The target is an AbiH family protein from Bacteroidales.

Target sequence: MKVVFIIGNGFDINLGLATQYENFYRFYLGLDSSNDSIQVKKLKEHLKNDQDQESRYQYWSDLEIGMGNYTVNFSNVKELKEAYYDLNDRMQEYMKIIDKKDLPASINSQKLIRDLSYPDQYLRPLFKEEIYNFLKKWGTSVYETYIVSFNYTNVLEKILKIKENDNMQLSNSRFGNSNTLYPIIHIHGKVDAPLIGLNDKNQIKNELLRENEEVQECIIKPKLNEMLAHLVDVKVDNHIRTANLICIFGHSLGDTDKLWWNLMGERLKTDCRIIYFAYNPKELLRPSELNNIRRKYKNLLLSKTSLTESEKKMRLIKSI

Starting minibinder sequence: SDGDAVLFPLDMTEEELLSKFRKALRDGNKELAMDYYLVIREIREDNGDDDKDDELNLYSEDDF

Backbone model:
């Protein structure tokens, strides 16, 4: 029985870390610009003008798509590298500062262990019965749990008190089987080599640069991972294709990672379940209003897949 | 806890959901009956079948 957690920036934000794009934006534009190259100065002015339009960029994926759109302002690869190497270097610098901060003493590793062991605990009663019956199919199998982190920080490792290559025992399954957490996978690297960019060349708006392999290797995340002879992308691909349960926490499902959402859509055609953790507003809401929020999360995920409208409907209603 | 989660796909037919809804009502489990009611309504709305004339039309959110 394989469980795969997809963990995004919402995890770090929920712990009070300043890891939102807006936090980085203020850091980046606050740096001394006197020695910046012309391409870096132009990029910073562009980012400043975007903010003056009131929160045009909210998510990191908005910046990433913006990198594809901004390519129309470059004449060649050299200009692109001048701008985007600086952006990457300053993001790395910022994330290193954030990753050095101590976590609040109130953070409880046992709660995280319980949440990783029993992701179904937060489901409504009707879904708890459904997931229990689904998991019963593996009542004699050991559990293997994997975390695919989209974050550069080592927050998960710090909370769990594990080293980079350590396995860890989680709580036993509901059927008494052992559950091993394998080493956490950082799909976009860590603070020492963070990966930022696009999903594919079609997100590059400059038609001349789009077909340039050196440009693709600079700003396309799967291409960068391919150049590095990736075990990471191959491992994550295998884990999603073989997962029985996928759990998504704190991830906005941006289009610059759509290859992974497409893969999850294909996995949904098979014997797999997805638990998507919803942000729950603190306001008192009617049951139907709460259900509309849940539908928004479901519809967001389905909209990021390549499933047809017929396939989306079959995933809501059908199965024997 | 303050967490909420969405599970999908739901491996049940509408007929199975209706059967579970009826059972929850018979058992006096209003919270579970509400959950089934809302899920069946969502499925019907998504499929364009929200005008079905059956026992589900006898209820509203306020009945649970």
């Amino acid at each position: 029985m394989k469980v795969v957690f997809i963990i995004g920036n919402g995890f770090d934000i929920n712990l009070g870390l300043a890891t939102q794009y807006e936090n980085f934006y203020r850091f980046y534009l606050g740096l001394d610009s006197s020695n910046d190259s012309i391409q870096v100065k132009k990029l910073k002015e562009h980012l400043k003008n975007d903010q003056d339009q009131e929160s045009r960029y909210q998510y990191w994926s908005d910046l990433e798509i913006g990198m594809g759109n901004y390519t129309v302002n470059f004449s060649n690869v050299k200009e692109l590298k001048e701008a985007y190497y600086d952006l990457n270097d300053r993001m790395q610098e910022y994330m290193k500062i954030i990753d050095k901060k101590d976590l609040p003493a109130s953070i409880n590793s046992q709660k995280l262990i319980r949440d990783l062991s029993y992701p179904d605990q937060y489901l409504r009663p009707l879904f708890k019965e459904e997931i229990y019956n689904f998991l019963k199919k593996w009542g004699t199998s050991v559990y293997e749990t994997y975390i695919v982190s989209f974050n550069y920080t080592n927050v998960l490792e710090k909370i769990l008190k594990i080293k980079e290559n350590d396995n860890m025992q989680l709580s036993n399954s509901r059927f008494g089987n052992s559950n091993t957490l394998y080493p956490i996978i950082h799909i976009h690297g860590k603070v020492d080599a963070p990966l930022i960019g696009l999903n594919d060349k079609n997100q590059i708006k400059n038609e001349l640069l789009r077909e340039n392999e050196e440009v693709q290797e600079c700003i396309i995340k799967p291409k960068l991972n391919e150049m590095l002879a990736h075990l990471v992308d191959v491992k994550v691909d295998n884990h999603i294709r073989t997962a029985n349960l996928i759990c998504i926490f704190g991830h906005s499902l941006g289009d610059t990672d759509k290859l992974w959402w497409n893969l999850m859509g294909e996995r949904l055609k098979t014997d797999c379940r997805i638990i998507y953790f919803a942000y729950n507003p603190k306001e008192l809401l009617r049951p139907s209003e709460l259900n509309n929020i849940r539908r928004k999360y479901k519809n967001l995920l389905l909209s990021k897949t390549s499933l047809t409208e017929s396939e989306k409907k079959m995933r809501l209603i059908k199965s024997i | 806890s303050d967490g909420d989660a969405v599970l999908f796909p739901l491996d049940m037919t509408e007929e199975e959901l209706l059967s579970k809804f009826r059972k929850a009502l018979r058992d006096g489990n209003k919270e579970l009956a509400m959950d089934y009611y809302l899920v069946i309504r969502e499925i019907r709305e998504d499929n364009g079948d929200d005008d079905k004339d059956d026992e589900l039309n006898l209820y509203s959110e306020d009945d649970f």

All structures and outcomes described here are computed predictions rather than measurements, and real binding may differ.

Round 1 mutates binder Glu45 to Arg and Glu61 to Lys, and the calculation disfavors the pair. In the starting design, Glu45 forms a salt bridge with target Arg295, while Glu61 pairs with target Arg286 and hydrogen-bonds to Ser288. The variant cannot be placed reliably, so charge repulsion is only a plausible cause. The starting design remains the reference, the design to beat.

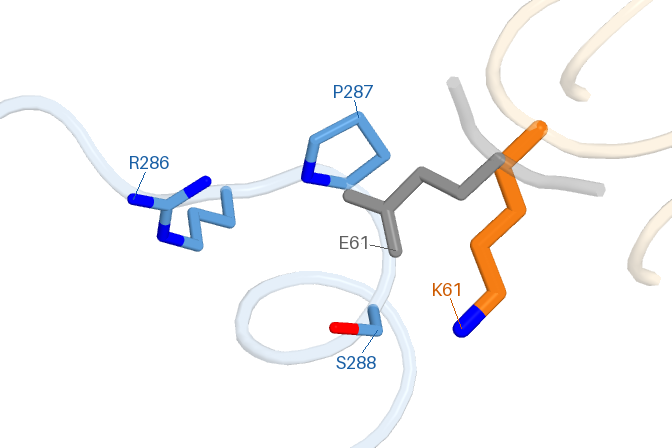
Binder Glu61 to Lys near target Arg286, Pro287 and Ser288, with the old side chain gray, the new one orange and target residues blue. These views use one predicted model apiece and draw its polar contacts as dashes; some don't hold up in repeat predictions, and the text doesn't count them.

Round 2 changes Asp4 to Glu and Phe8 to Val, leaving computed binding about the same. The binder's strand slips by one residue, so that Ala5 replaces Val6 as the backbone partner of target Tyr276. Position 4 trades a salt bridge with target Arg294 for packing against Leu123 and Phe277. Position 8 leaves target Leu268, Ile274, Lys298 and Leu301 for Arg273. Gains and losses may cancel, and neither mutation is kept.

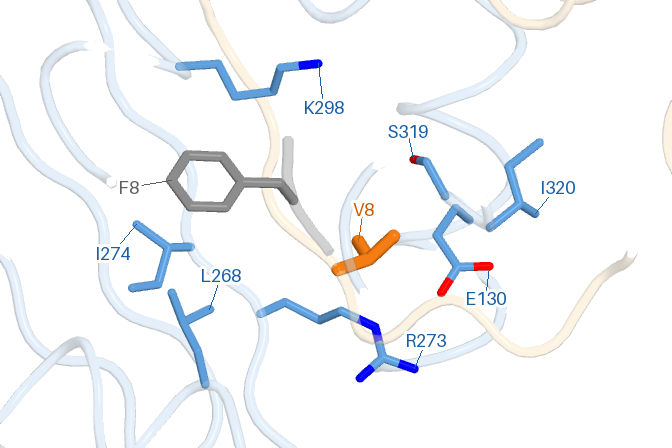
Binder Phe8 to Val, with target Leu268, Arg273, Ile274 and Lys298.

With Met34 to Lys and Ile43 to Val, round 3 is inferior by the score. The original helix residues rest against target Pro287 and Ile317, respectively. Adding charge at one nonpolar contact and shortening the other could loosen both, but the model finds no dependable arrangement to confirm this.

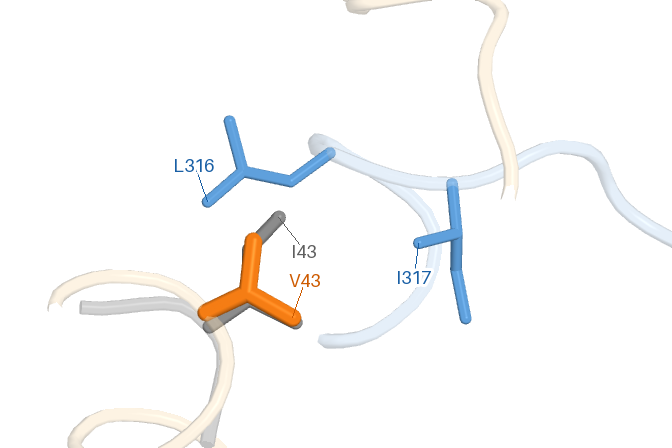
Binder Ile43 to Val beside target Leu316 and Ile317.

Round 4 combines Asp2 to Asn, Asp4 to Tyr, Met34 to Phe and Leu38 to Ile, and the modelled interaction gets much stronger. The strand slips as in round 2. Tyr4 lies against target Leu123 and Phe277 and hydrogen-bonds to the Arg124 backbone, while Asn2 turns a glancing contact with target Asn280 into a hydrogen bond. On the helix, Phe34 reaches target Arg124 as well as Pro287, and Ile38 sits against target Asn291 and Arg294. The added aromatic surface may help, although no mutation is tested alone. All four enter the new reference.

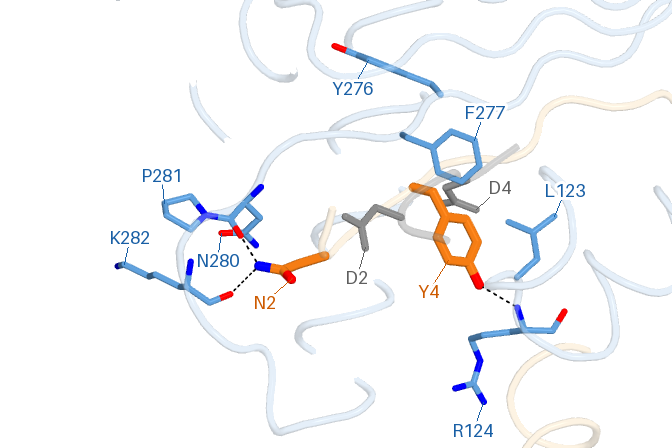
Binder Asp4 to Tyr and Asp2 to Asn near target Leu123, Arg124, Phe277 and Asn280, with the old binder overlaid on the new pose.

In round 5, Phe8 to Tyr and Asp11 to Thr lower computed binding. Tyr8 keeps the same target neighbors, Phe127, Glu130 and Arg273, and Thr11 gives up only marginal contacts. Binder Leu7 loses its contact with target Lys298, but these small differences do not clearly explain the decline.

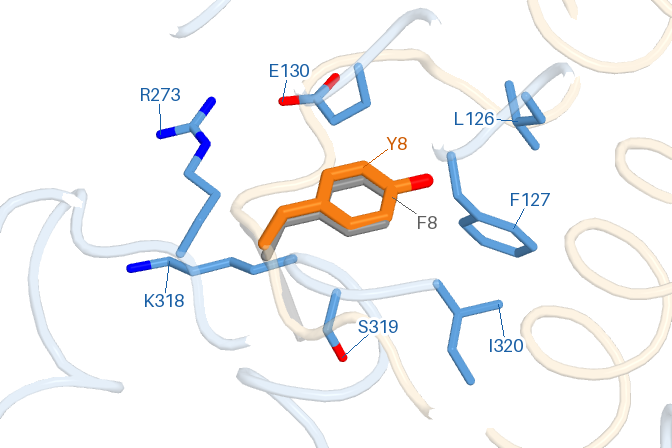
Binder Phe8 to Tyr among target Phe127, Glu130 and Arg273.

Tyr4 to Phe and Leu32 to Ala, in round 6, are strongly disfavored by the calculation. Phe4 retains the ring packing but lacks the hydroxyl, and the hydrogen bond to the target's Arg124 backbone disappears. Ala32 still meets target Pro125 but no longer reaches Leu126. Either loss could account for the result.

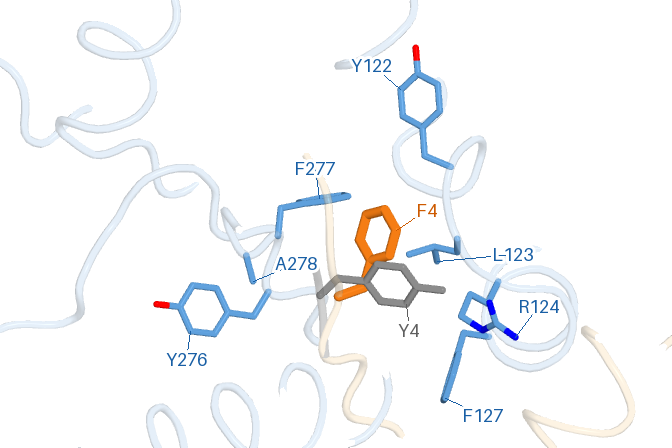
Binder Tyr4 to Phe, with target Tyr122, Leu123, Arg124 and Phe277.

Round 7 introduces Tyr4 to Lys, Leu7 to Met, Pro9 to Arg and Phe64 to Leu, and the modelled interaction gets weaker. Lys4 only grazes the target where tyrosine both packed and hydrogen-bonded. Met7 loses contact with target Leu268 and the backbone pairing with Ile274. A new salt bridge from Arg9 to target Asp271 apparently does not compensate.

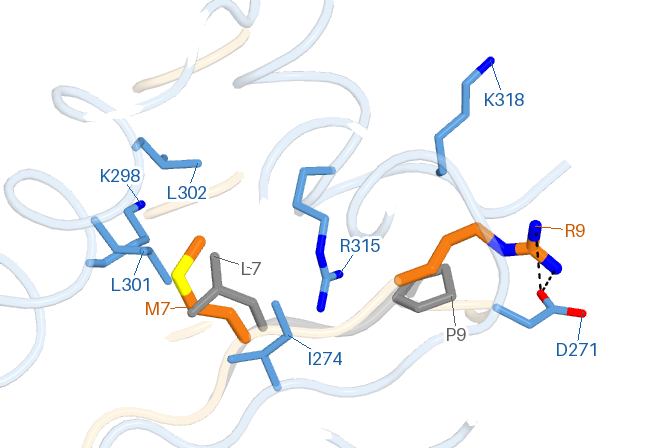
Binder Leu7 to Met and Pro9 to Arg, with target Asp271, Ile274, Leu301 and Lys318.

Round 8 joins Phe8 to Tyr and Pro9 to Arg with Asp46 to Phe and Asp62 to Glu, giving a design far inferior by the score. Tyr8 gains a backbone hydrogen bond to target Leu316, but Arg9 loses proline's packing against target Arg273 and Lys318. Glu62 keeps its charge yet loses the salt bridge to target Arg286 and the hydrogen bonds to Ser288. Side-chain length may matter there, though the four effects cannot be separated.

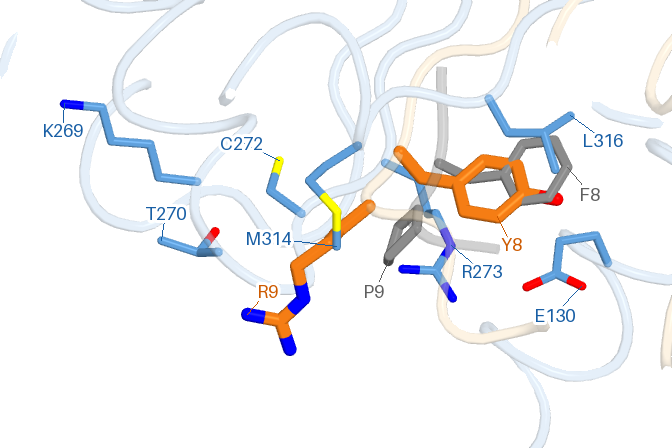
Binder Phe8 to Tyr and Pro9 to Arg near target Glu130, Thr270, Arg273 and Leu316.

Round 9 tests Ile38 to Met with Glu45 to Arg, and computed binding goes down. Met38 holds on to target Asn291 but not Arg294. Arg45 puts a positive charge beside target Arg295, where glutamate formed a salt bridge. Repulsion there would fit both this result and round 1.

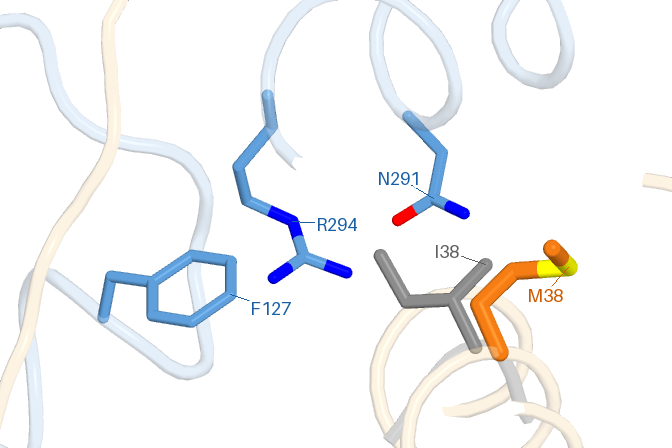
Binder Ile38 to Met, with target Phe127, Asn291 and Arg294.

After Leu32 to Arg and Asp62 to Asn in round 10, the modelled interaction is much weaker. Arg32 gains a salt bridge with target Glu129 but abandons Pro125 and Leu126. Neutral Asn62 loses aspartate's bonds to target Arg286 and Ser288. These losses echo rounds 6 and 8, suggesting that the nonpolar patch, the polar site or both outweigh the new ion pair.

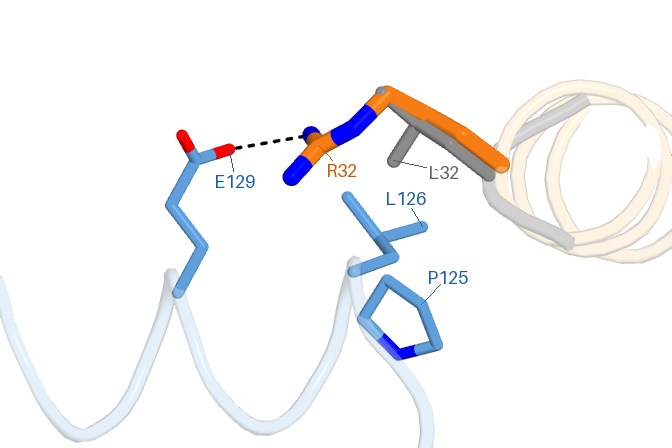
Binder Leu32 to Arg beside target Pro125, Leu126 and Glu129.

Round 11 changes Gly3 to Met and Val6 to Ile, a pair favored by the calculation. Met3 packs against target Tyr122, Phe249 and Phe277, where glycine had no side chain to offer. The strand returns to its starting alignment, with Ile6 pairing with the backbone of target Tyr276 and touching Arg294 and Tyr297. Binder Tyr4 moves over to target Leu284, Leu290 and Ile293. Covering the aromatic cluster with a flexible nonpolar chain may drive the gain, but the rearrangement prevents assigning credit. Both mutations join the reference.

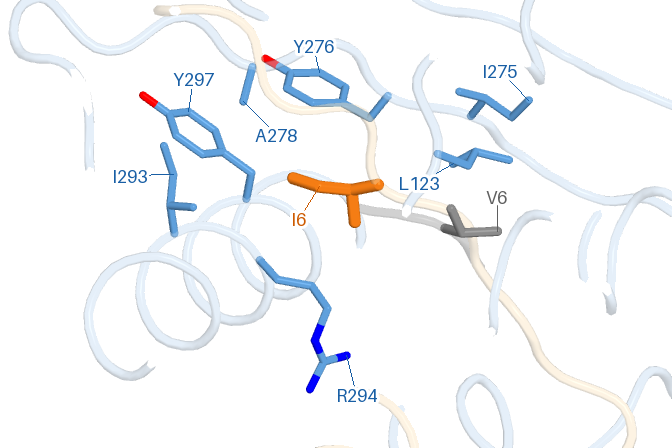
Binder Val6 to Ile, with target Leu123, Tyr276, Arg294 and Tyr297.

In round 12, Tyr36 to Phe, Glu42 to Met, Asp46 to Asn and Glu61 to Asn send computed binding sharply down. Phe36 cannot hydrogen-bond to target Glu129, and Met42 forfeits salt bridges with target Arg294 and Lys298. Positions 46 and 61 lose hydrogen bonds to target Lys313 and Asn291, respectively. Removing acids that face a basic surface is a likely cost, even though binder Asp35 picks up target Arg294.

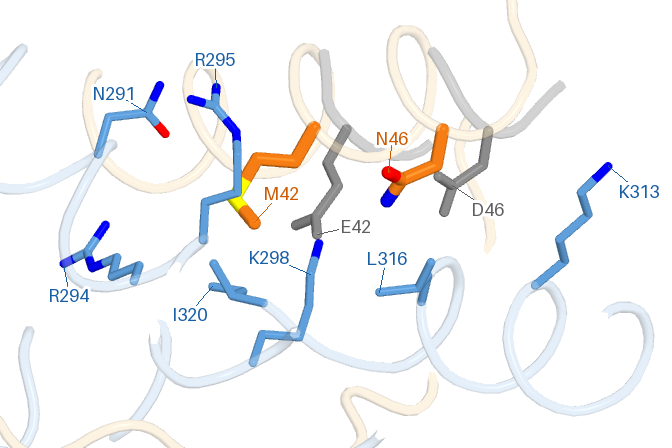
Binder Glu42 to Met and Asp46 to Asn near target Arg294, Lys298, Lys313 and Leu316.

Round 13, Asp11 to Tyr with Asp46 to Trp, is far inferior by the score. Both rings find contacts, Tyr11 with target Arg273 and Lys318, and Trp46 with target Lys312, Lys313 and Leu316. However, hydrogen bonds from the binder backbone to target Glu130, Arg273 and Lys313 vanish, and binder Leu7 leaves target Leu123. The added bulk may disturb the surrounding fit.

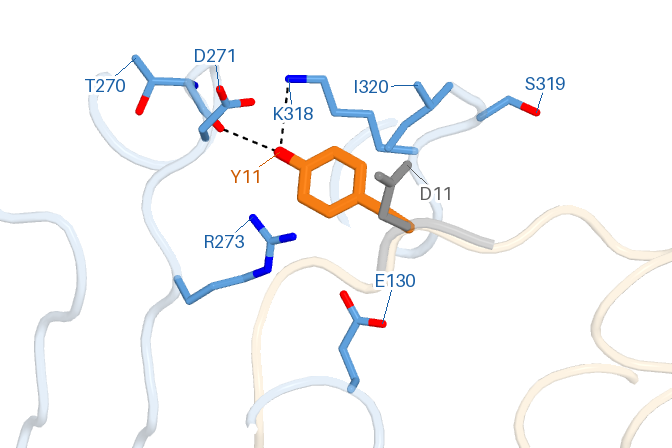
Binder Asp11 to Tyr, with target Glu130, Thr270, Arg273 and Lys318.

Leu7 to Val and Glu42 to Arg make up round 14, which the calculation strongly disfavors. The shorter Val7 keeps target Leu123, Phe127 and Ile131 but loses Glu130. Arg42 gives up the salt bridges to target Arg294 and Lys298 and touches only Ile320. The charge reversal seems the likelier cause, consistent with round 12.

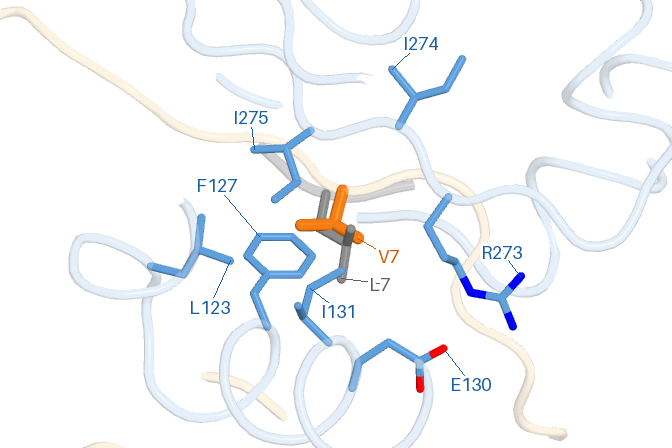
Binder Leu7 to Val among target Leu123, Phe127, Glu130 and Ile131.

Round 15 mutates Asp35 to Glu and Ile43 to Leu, and the modelled interaction gets much weaker. Glu35 preserves the salt bridge with target Arg124 but loses the hydrogen bond to the Leu126 backbone. Leu43 keeps target Ile317 but loses Leu316. Binder Ser1 and Tyr4 also lose hydrogen bonds, so small changes of shape on the helix may carry through to the strand.

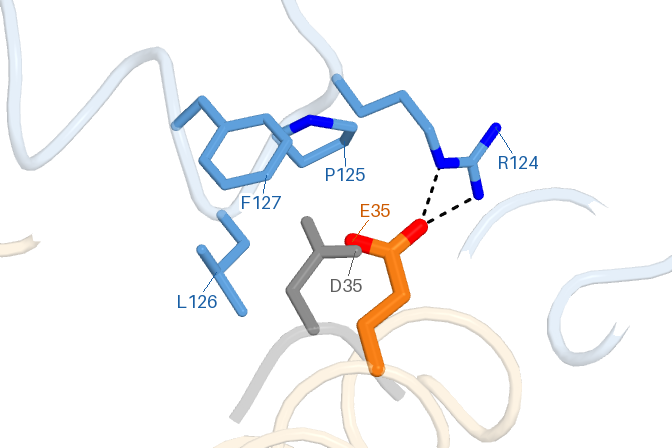
Binder Asp35 to Glu beside target Arg124, Pro125 and Leu126.

The best design overall is the round 11 reference, predicted to bind far better than the start. It carries Asp2 to Asn, Gly3 to Met, Asp4 to Tyr, Val6 to Ile, Met34 to Phe and Leu38 to Ile.

Final sequence: SNMYAILFPLDMTEEELLSKFRKALRDGNKELAFDYYIVIREIREDNGDDDKDDELNLYSEDDF

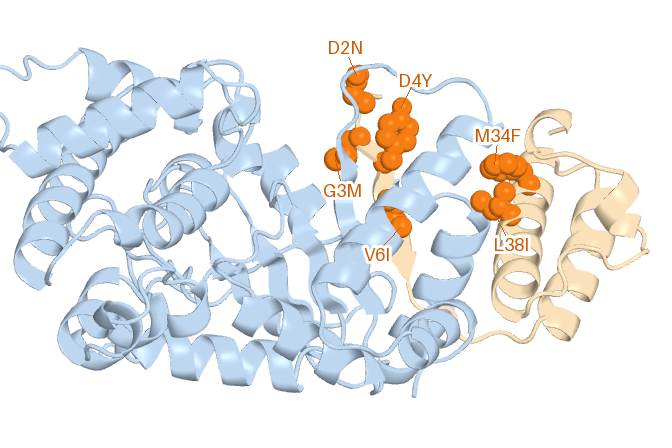
The final complex, with the target pale blue, the binder pale orange and side chains that differ from the start as orange spheres.

The predictions favor a binder strand that pairs with the target backbone at Ile274, Tyr276 and Ala278 and carries sizeable hydrophobic side chains. Binder Met3 and Leu7 cover the target surface around Phe277 and Phe127, while Tyr4, Ile6 and Phe8 meet the target helix spanning Leu290 to Leu301. Just before the strand, Asn2 adds hydrogen bonds.

On the binder helix, they favor nonpolar Leu32, Phe34, Ile38 and Ile43, together with acids facing the target's positive charges: Asp35 at Arg124, Glu42 at Arg294 and Lys298, and Glu45 at Arg295. Binder Tyr36, Glu61 and Asp62 supply further hydrogen bonds. The predictions disfavor designs that neutralize or reverse these acids, replace Leu32 with a small or charged residue, or put large rings at positions 11 and 46, and even conservative swaps at 35 and 43 fare poorly together. Because every round changes several residues, each single-position preference remains an inference.